# Substitutions in a minibinder against a RelE/ParE family toxin

Our target was a type II toxin-antitoxin system RelE/ParE family toxin from Actinomycetes.

Target sequence, possibly a single domain: MTAFARVVLPAHVREQIKAVTDPAVLKAVVQALMMIEENLEFGVPLGTNDVTGDLRGCRKVYVDAPGPDKPRYRLVYWLSPSEAMPRKARVLAFGERRGLRAYDLAVGSYNADRLSQGQPPVEQLSDAELGLTD

Starting minibinder: QQTAFSEFANKFEKLIRRPKRIDEDEDDEESRSNFLFLLRLVLAFFISMLEELKDSPPGDGDGGDPPDLPPDDLDRLRRIIDEIERILDEFEDQ

Here is the predicted structure of the unmutated complex.
Amino acid sequence: MTAFARVVLPAHVREQIKAVTDPAVLKAVVQALMMIEENLEFGVPLGTNDVTGDLRGCRKVYVDAPGPDKPRYRLVYWLSPSEAMPRKARVLAFGERRGLRAYDLAVGSYNADRLSQGQPPVEQLSDAELGLTD
Amino acid sequence: QQTAFSEFANKFEKLIRRPKRIDEDEDDEESRSNFLFLLRLVLAFFISMLEELKDSPPGDGDGGDPPDLPPDDLDRLRRIIDEIERILDEFEDQ
């Protein structure tokens, strides 16, 4: 009933997803993308980390087939233009959870993607300006 | 009764019939491109499932249990694959 966010997969993210050969992981990716579109609160909000950088306004979802081990993959996206007006869920990275790879990829592309959508770099905005409420 | 396959198939059919947002442009190349990419991912998954049912020997333990589909779900799987292939054929996919 409320607005939902359309998932956007840029070419580099599509290549990251295509590198996965396990069909059960690919099924989990499709399911995660559908959940992101259906439920604006599905992903876990991210923040600033001294090691990886500023991902405020982004969210993550763990991705793997069901099982007893921790999920192998992480998908990082942001709600464009903001959390307060979530028109699109723009995916920044998909990669292995170990080694913070998905976060590094996301930080590397986040501000360029924000600029492409008419938004200033994340470092220039307060939490309130990013649409993040306490 | 609903199976894991049936639940995923229902979600897939919801994906192809999802409602347009009032502010969404029908000619949005970005949205069309994302949709086609998702269809190709789903097709690869469903073809892999069908091939395991038809061609794989039982009980090898090579990376997952063989699917155990009731006959109605198998027919639905075949129809979904045919539908996706028809949609992709209607679009230039490369």
């Amino acid at each position: 009933m409320t607005a939902f966010a359309r998932v956007v997969l840029p070419a580099h993210v599509r290549e990251q997803i295509k590198a996965v050969t396990d069909p059960a992981v690919l099924k989990a990716v499709v399911q995660a993308l559908m959940m992101i579109e259906e439920n604006l609160e599905f992903g876990v909000p991210l923040g600033t980390n001294d090691v990886t950088g500023d991902l405020r306004g982004c969210r993550k979802v763990y991705v793997d087939a069901p099982g007893p081990d921790k999920p192998r993959y992480r998908l990082v996206y942001w709600l464009s233009p903001s959390e307060a007006m979530p028109r699109k869920a723009r995916v920044l990275a998909f990669g292995e959870r170990r080694g913070l790879r998905a976060y590094d990829l996301a930080v590397g592309s986040y501000n360029a993607d924000r600029l492409s959508q008419g938004q200033p770099p994340v470092e220039q905005l307060s939490d309130a300006e990013l649409g993040l409420t306490d | 009764q609903q199976t894991a396959f049936s639940e995923f198939a229902n979600k897939f059919e919801k994906l192809i019939r999802r409602p347009k947002r009032i502010d969404e442009d029908e000619d949005d190349e970005e949205s069309r491109s994302n949709f086609l990419f998702l269809l190709r991912l789903v097709l690869a998954f469903f073809i892999s499932m069908l091939e395991e049912l038809k061609d794989s020997p039982p009980g090898d333990g090579d990376g997952g249990d063989p699917p155990d589909l009731p006959p109605d779900d198998l027919d639905r799987l075949r129809r979904i694959i045919d539908e996706i292939e028809r949609i992709l054929d209607e679009f230039e996919d490369q």

All structures and binding effects here were predicted, not measured, and may be mistaken.

## Round 1: R18I + E24D

We began with R18I + E24D in the binder's first helix, and predicted binding was reduced. Binder R18 had formed a salt bridge with target E37, despite lying near the positively charged target R6, while binder E24 had paired with that arginine. Isoleucine has no charge and aspartate has a shorter reach, so both bridges may have suffered, but the variant could not be placed reliably. The starting design remained the parent.

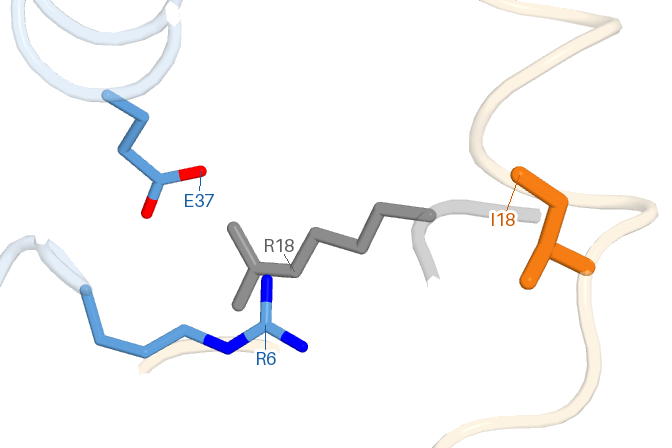
R18I overlaid on the parent's pose near target R6 and E37, with the old side chain gray, the new one orange and target residues blue. Each close-up shows one of several predicted models, with close polar atoms joined by dashes; only those that persist from model to model count as bonds in the text.

## Round 2: R18K + P19H

With R18K + P19H, predicted binding improved. The lysine kept the bridge to target E37, no longer crowded the charge of target R6, and hydrogen-bonded to the target backbone at A5. Next door, proline's backbone bond to target R6 gave way to a hydrogen bond between histidine and target E37. Either substitution could have supplied the benefit, and both were carried forward.

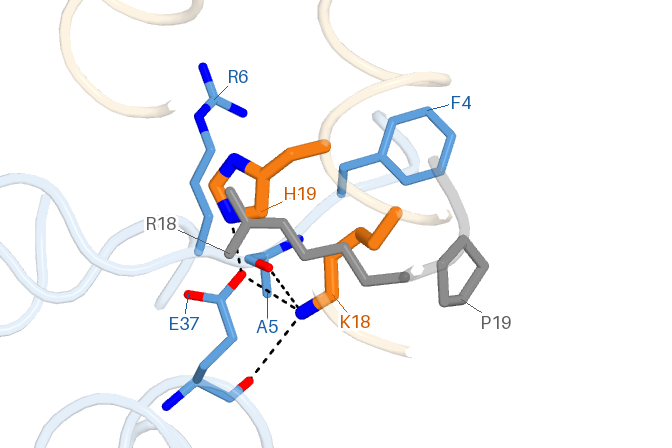
R18K + P19H with target F4, A5, R6 and E37.

## Round 3: F8H + F45M

F8H + F45M left predicted binding essentially unchanged. In the first helix, histidine traded phenylalanine's contacts with target V30 and M34 for a hydrogen bond to target Q31. In the second, methionine stayed against target K27 and also reached V30. Gains and losses may have cancelled, and the parent was kept.

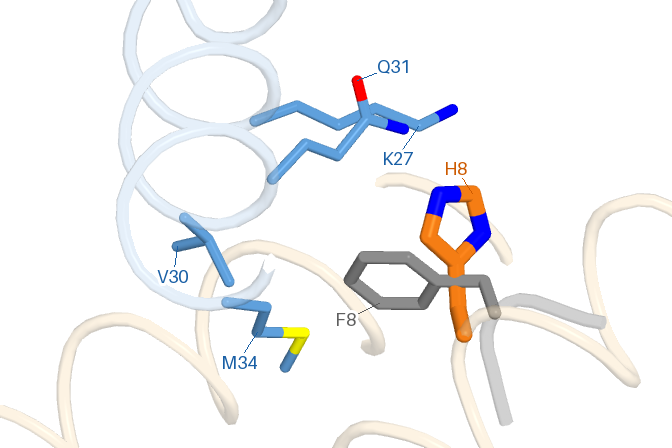
F8H with target K27, V30, Q31 and M34.

## Round 4: F8M + L15F

Next came F8M + L15F, both in the first helix, and the pair was expected to help greatly. Binder M8 made no steady target contact, but binder F15 kept leucine's contacts with target M34 and E37 and added V7. Binder F12 also gained target V30. The larger ring plausibly filled this mostly hydrophobic surface better, although we cannot separate the two substitutions. This became the parent.

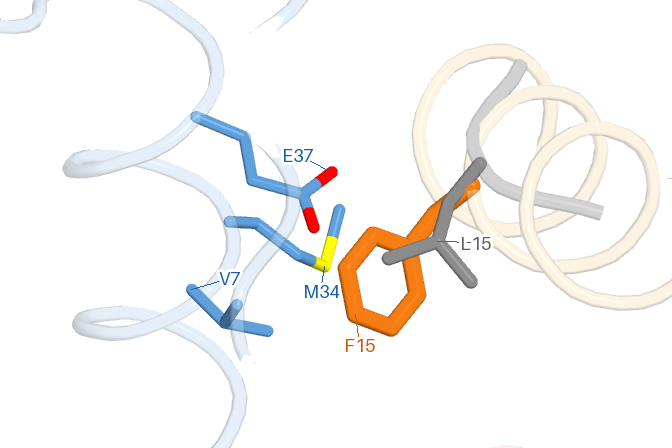
L15F with target V7, M34 and E37.

## Round 5: H19V + F37Q

H19V + F37Q was predicted to be severely damaging and was dropped. Binder H19 had hydrogen-bonded to target E37, which valine's side chain cannot do. In the second helix, binder F37 had rested against target L9, R14, I17 and K18, whose nonpolar portions probably suited a ring better than a polar amide. With no dependable model of the variant complex, both explanations remained inferences.

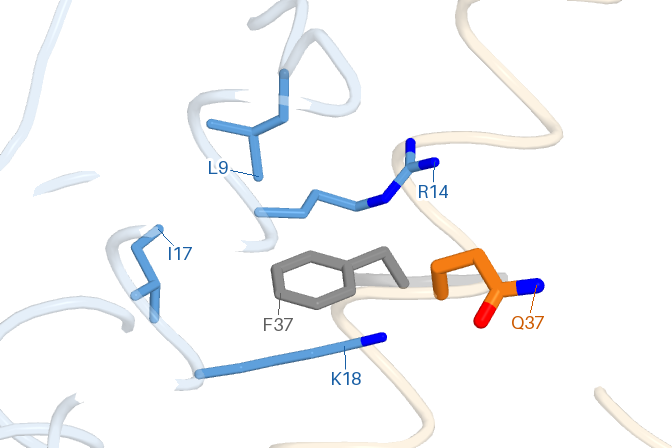
F37Q with target L9, R14, I17 and K18.

## Round 6: K11V + N34R

With K11V + N34R, predicted binding was sharply reduced, so the parent stayed. Binder K11 had only grazed target M34 and E38. Binder N34, in the second helix, had sat against target V8 and hydrogen-bonded to the target backbone at V7 and L9. A long arginine might disrupt that close fit, but no trustworthy pose emerged to show it.

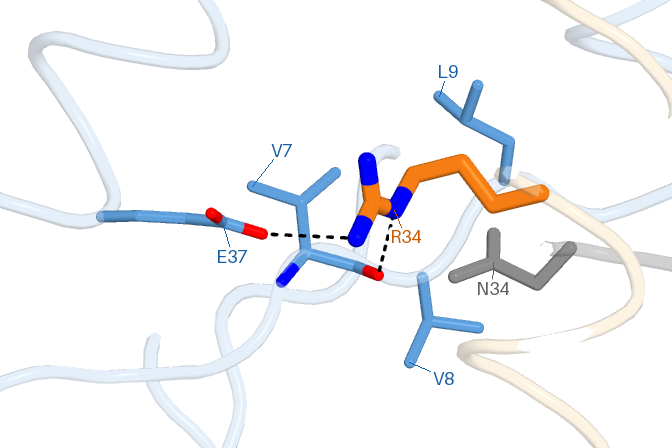
N34R with target V7, V8, L9 and E37.

## Round 7: F12W + K18N

The first-helix pair F12W + K18N was expected to hurt badly and was not kept. Tryptophan touched target V30 and M34, just as phenylalanine had. Asparagine, however, lost the salt bridge to target E37 and the bond to A5, contacting target F4 and R6 instead. Losing the charge was a plausible cause, though tryptophan's bulk could also have mattered.

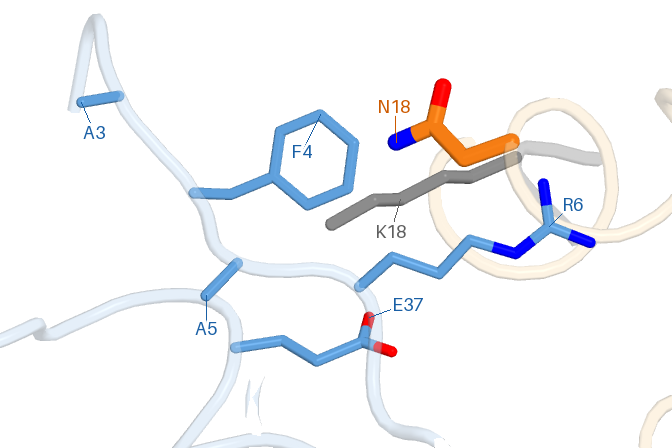
K18N with target A3, F4, A5, R6 and E37.

## Round 8: F45V + E52D

F45V + E52D, in the second helix, was predicted to be advantageous. Phenylalanine had touched target K27, V30 and Q31, whereas valine sat against target L26 and K27, and binder F12 picked up target Q31. The shorter aspartate lost glutamate's salt bridge to target K27. Perhaps the smaller side chains let the helices settle better, though the contacts gave no clear explanation. Both substitutions entered the parent.

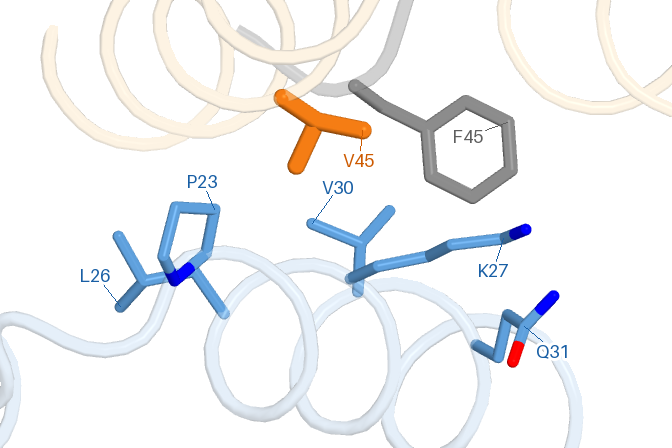
F45V with target P23, L26, K27, V30 and Q31.

## Round 9: S31T + D62G

S31T + D62G reduced predicted binding and was set aside. Binder S31, in the second helix, had merely brushed target R6, and threonine made no lasting contact. Neither did aspartate or glycine at loop position 62. Elsewhere, binder F15 lost target V30 and binder E30 lost target V8, suggesting an indirect effect.

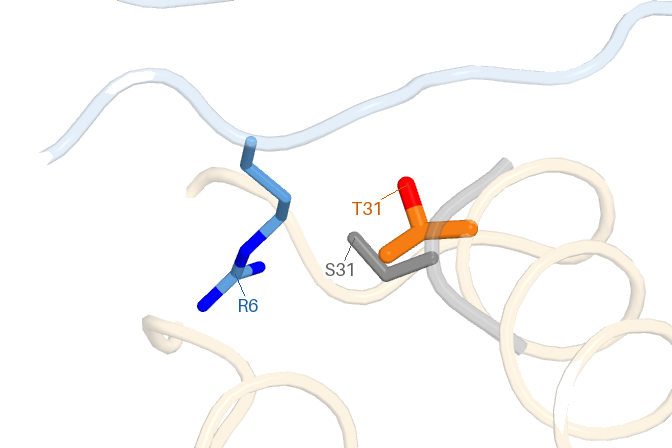
S31T with target R6.

## Round 10: P66S + F91V

P66S + F91V was predicted to be tolerated, with no clear gain. These binder positions, in a loop and the third helix respectively, had no steady target contact before or after, which probably explained the indifference. The parent was retained.

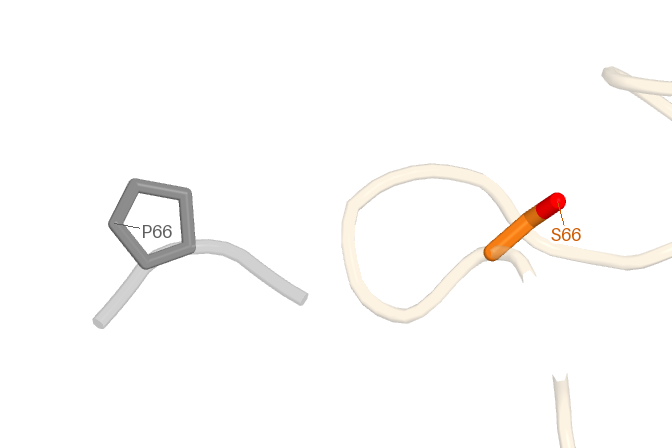
P66S with the old binder overlaid on the new pose and no target residue near enough to draw.

## Round 11: F15Q + I22L

Back in the first helix, F15Q + I22L greatly reduced predicted binding. In the parent, binder F15 had spanned target V7, V30, L33, M34 and E37, but glutamine only skimmed the surface. Neighboring binder F12 also lost target V30 and Q31. Since leucine kept the contact with target R6 and added F4, the missing ring seemed the likelier cause. Neither substitution was kept.

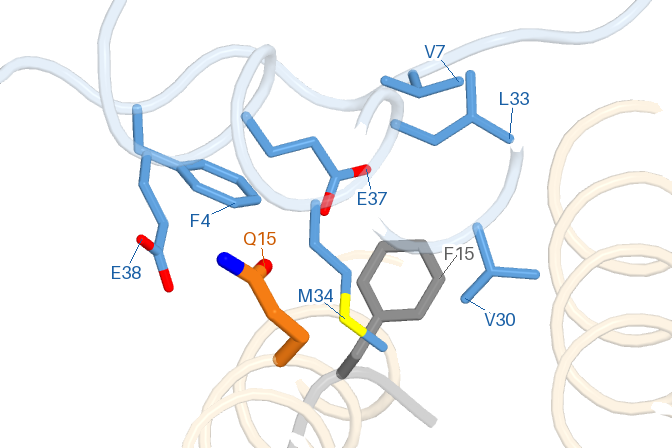
F15Q with target F4, V7, V30, L33, M34, E37 and E38.

## Round 12: M8D + L38P

M8D + L38P was predicted to be highly damaging, leaving the parent in place. Binder M8 had by now come to rest against target K27, and aspartate turned that contact into a salt bridge. Proline still touched target L9, as leucine had. Those contacts hardly explained the loss, but proline lacks the backbone hydrogen that a helix uses for bonding and may have distorted the binder's second helix.

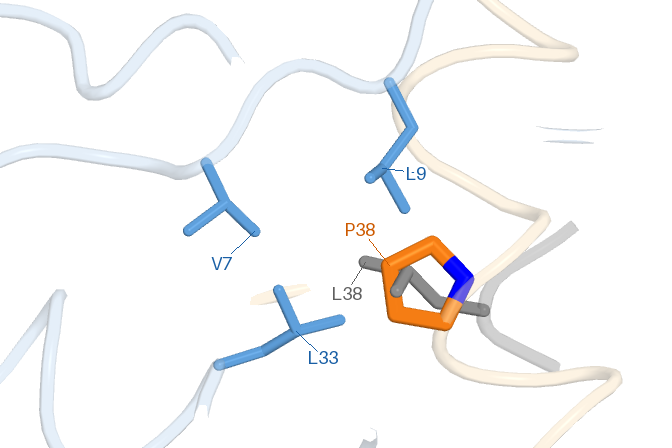
L38P with target V7, L9 and L33.

## Round 13: E30D + N34T

After E30D + N34T in the second helix, predicted binding was about unchanged. Aspartate kept the salt bridge to target R90 but lost the one to K88. Threonine kept the hydrogen bond to the target backbone at L9 but lost that at V7. A new bond from binder S33 to target R14 may have compensated. The pair was not carried forward.

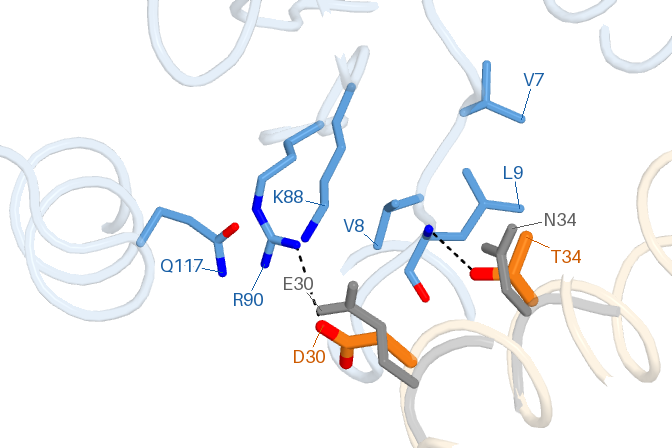
E30D + N34T with target V7, V8, L9, K88, R90 and Q117.

## Round 14: F12Y + I22D

F12Y + I22D was expected to hurt, and the parent stood. Tyrosine held on to target V30 and M34 but lost Q31, while binder M8, K11 and F15 each lost some packing. Aspartate did form a salt bridge with target R6, but that apparently could not offset the looser fit.

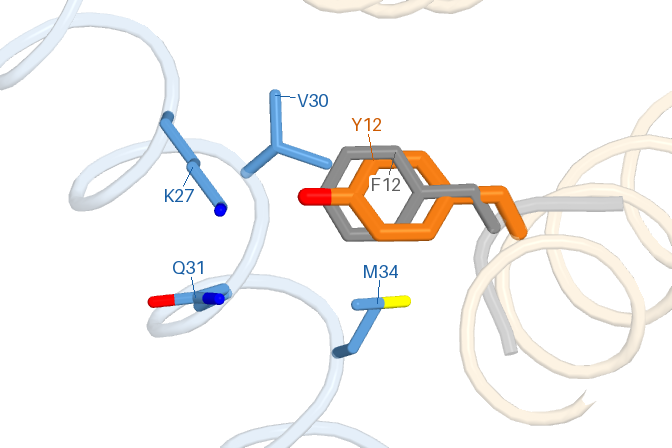
F12Y with target K27, V30, Q31 and M34.

## Round 15: L38K + L41Y

For L38K + L41Y, predicted binding was greatly reduced, and the pair was discarded. These second-helix leucines had faced hydrophobic residues, with binder L38 against target L9 and binder L41 against target I17 and V30. A charge and a bulky polar ring probably fitted poorly there, although the variant's position on the target remained uncertain.

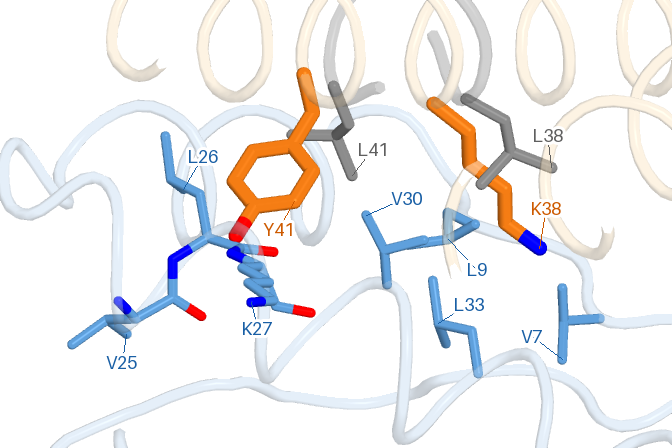
L38K + L41Y overlaid on the parent's pose, with target residues including V7, L9, L26, V30 and L33.

## Round 16: F12Q + I22E

F12Q + I22E was predicted to be very damaging and was not adopted. Glutamine still reached target V30 and M34 but lost Q31, and glutamate touched target R6 without forming a salt bridge. Binder M8, K11 and F15 lost the same packing as in round 14. Both rounds made positions 12 and 22 more polar, so one or both probably preferred a hydrophobic side chain.

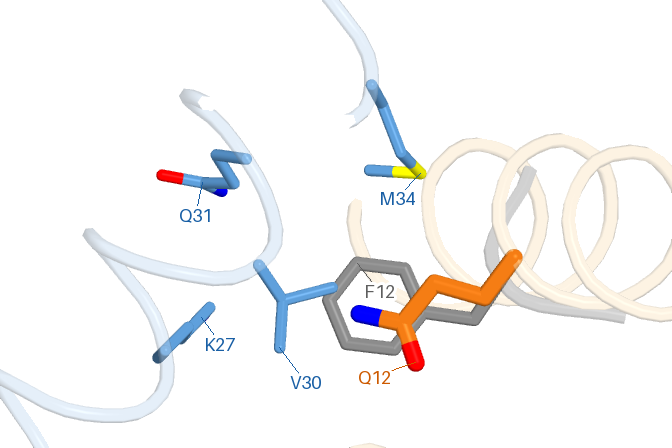
F12Q with target K27, V30, Q31 and M34.

## The resulting design: F8M + L15F + R18K + P19H + F45V + E52D

The best design was the parent from round 8, which also carried the substitutions of rounds 2 and 4. Its predicted binding was greatly improved over the start, and its interface was modelled with confidence.

Final sequence: QQTAFSEMANKFEKFIRKHKRIDEDEDDEESRSNFLFLLRLVLAVFISMLEDLKDSPPGDGDGGDPPDLPPDDLDRLRRIIDEIERILDEFEDQ

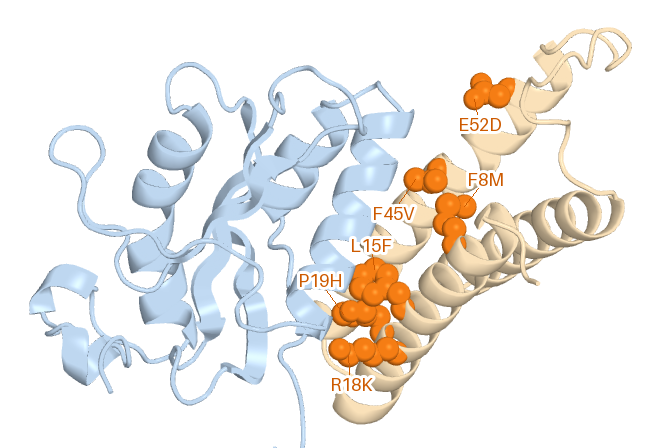
The whole final complex, with the target pale blue, the binder pale orange and side chains that differ from the start as orange spheres.

So what did this target want? Because substitutions came in pairs, the preferences at single positions were inferred. Along the binder's first helix, the predictions favored phenylalanines at 12 and 15 over target V30 and M34, with lysine at 18 and a hydrogen-bonding histidine at 19 facing target E37. Binder I22 and E26 met target R6 through packing and charge, respectively.

Along the second helix, they favored an acid at 30 near target R90 and a compact polar side chain at 34 for the target backbone at L9. Aromatic binder F37 and aliphatic L38, L41 and V42 together covered target L9, I17 and V30, while a small hydrophobic residue at 45 suited target L26 and K27.

The predictions argued against making the hydrophobic positions 12, 15, 37, 38 and 41 polar, removing the positive charge at 18, crowding position 34 or putting proline in the second helix. They favored preserving the hydrophobic fit over adding a salt bridge at its edge.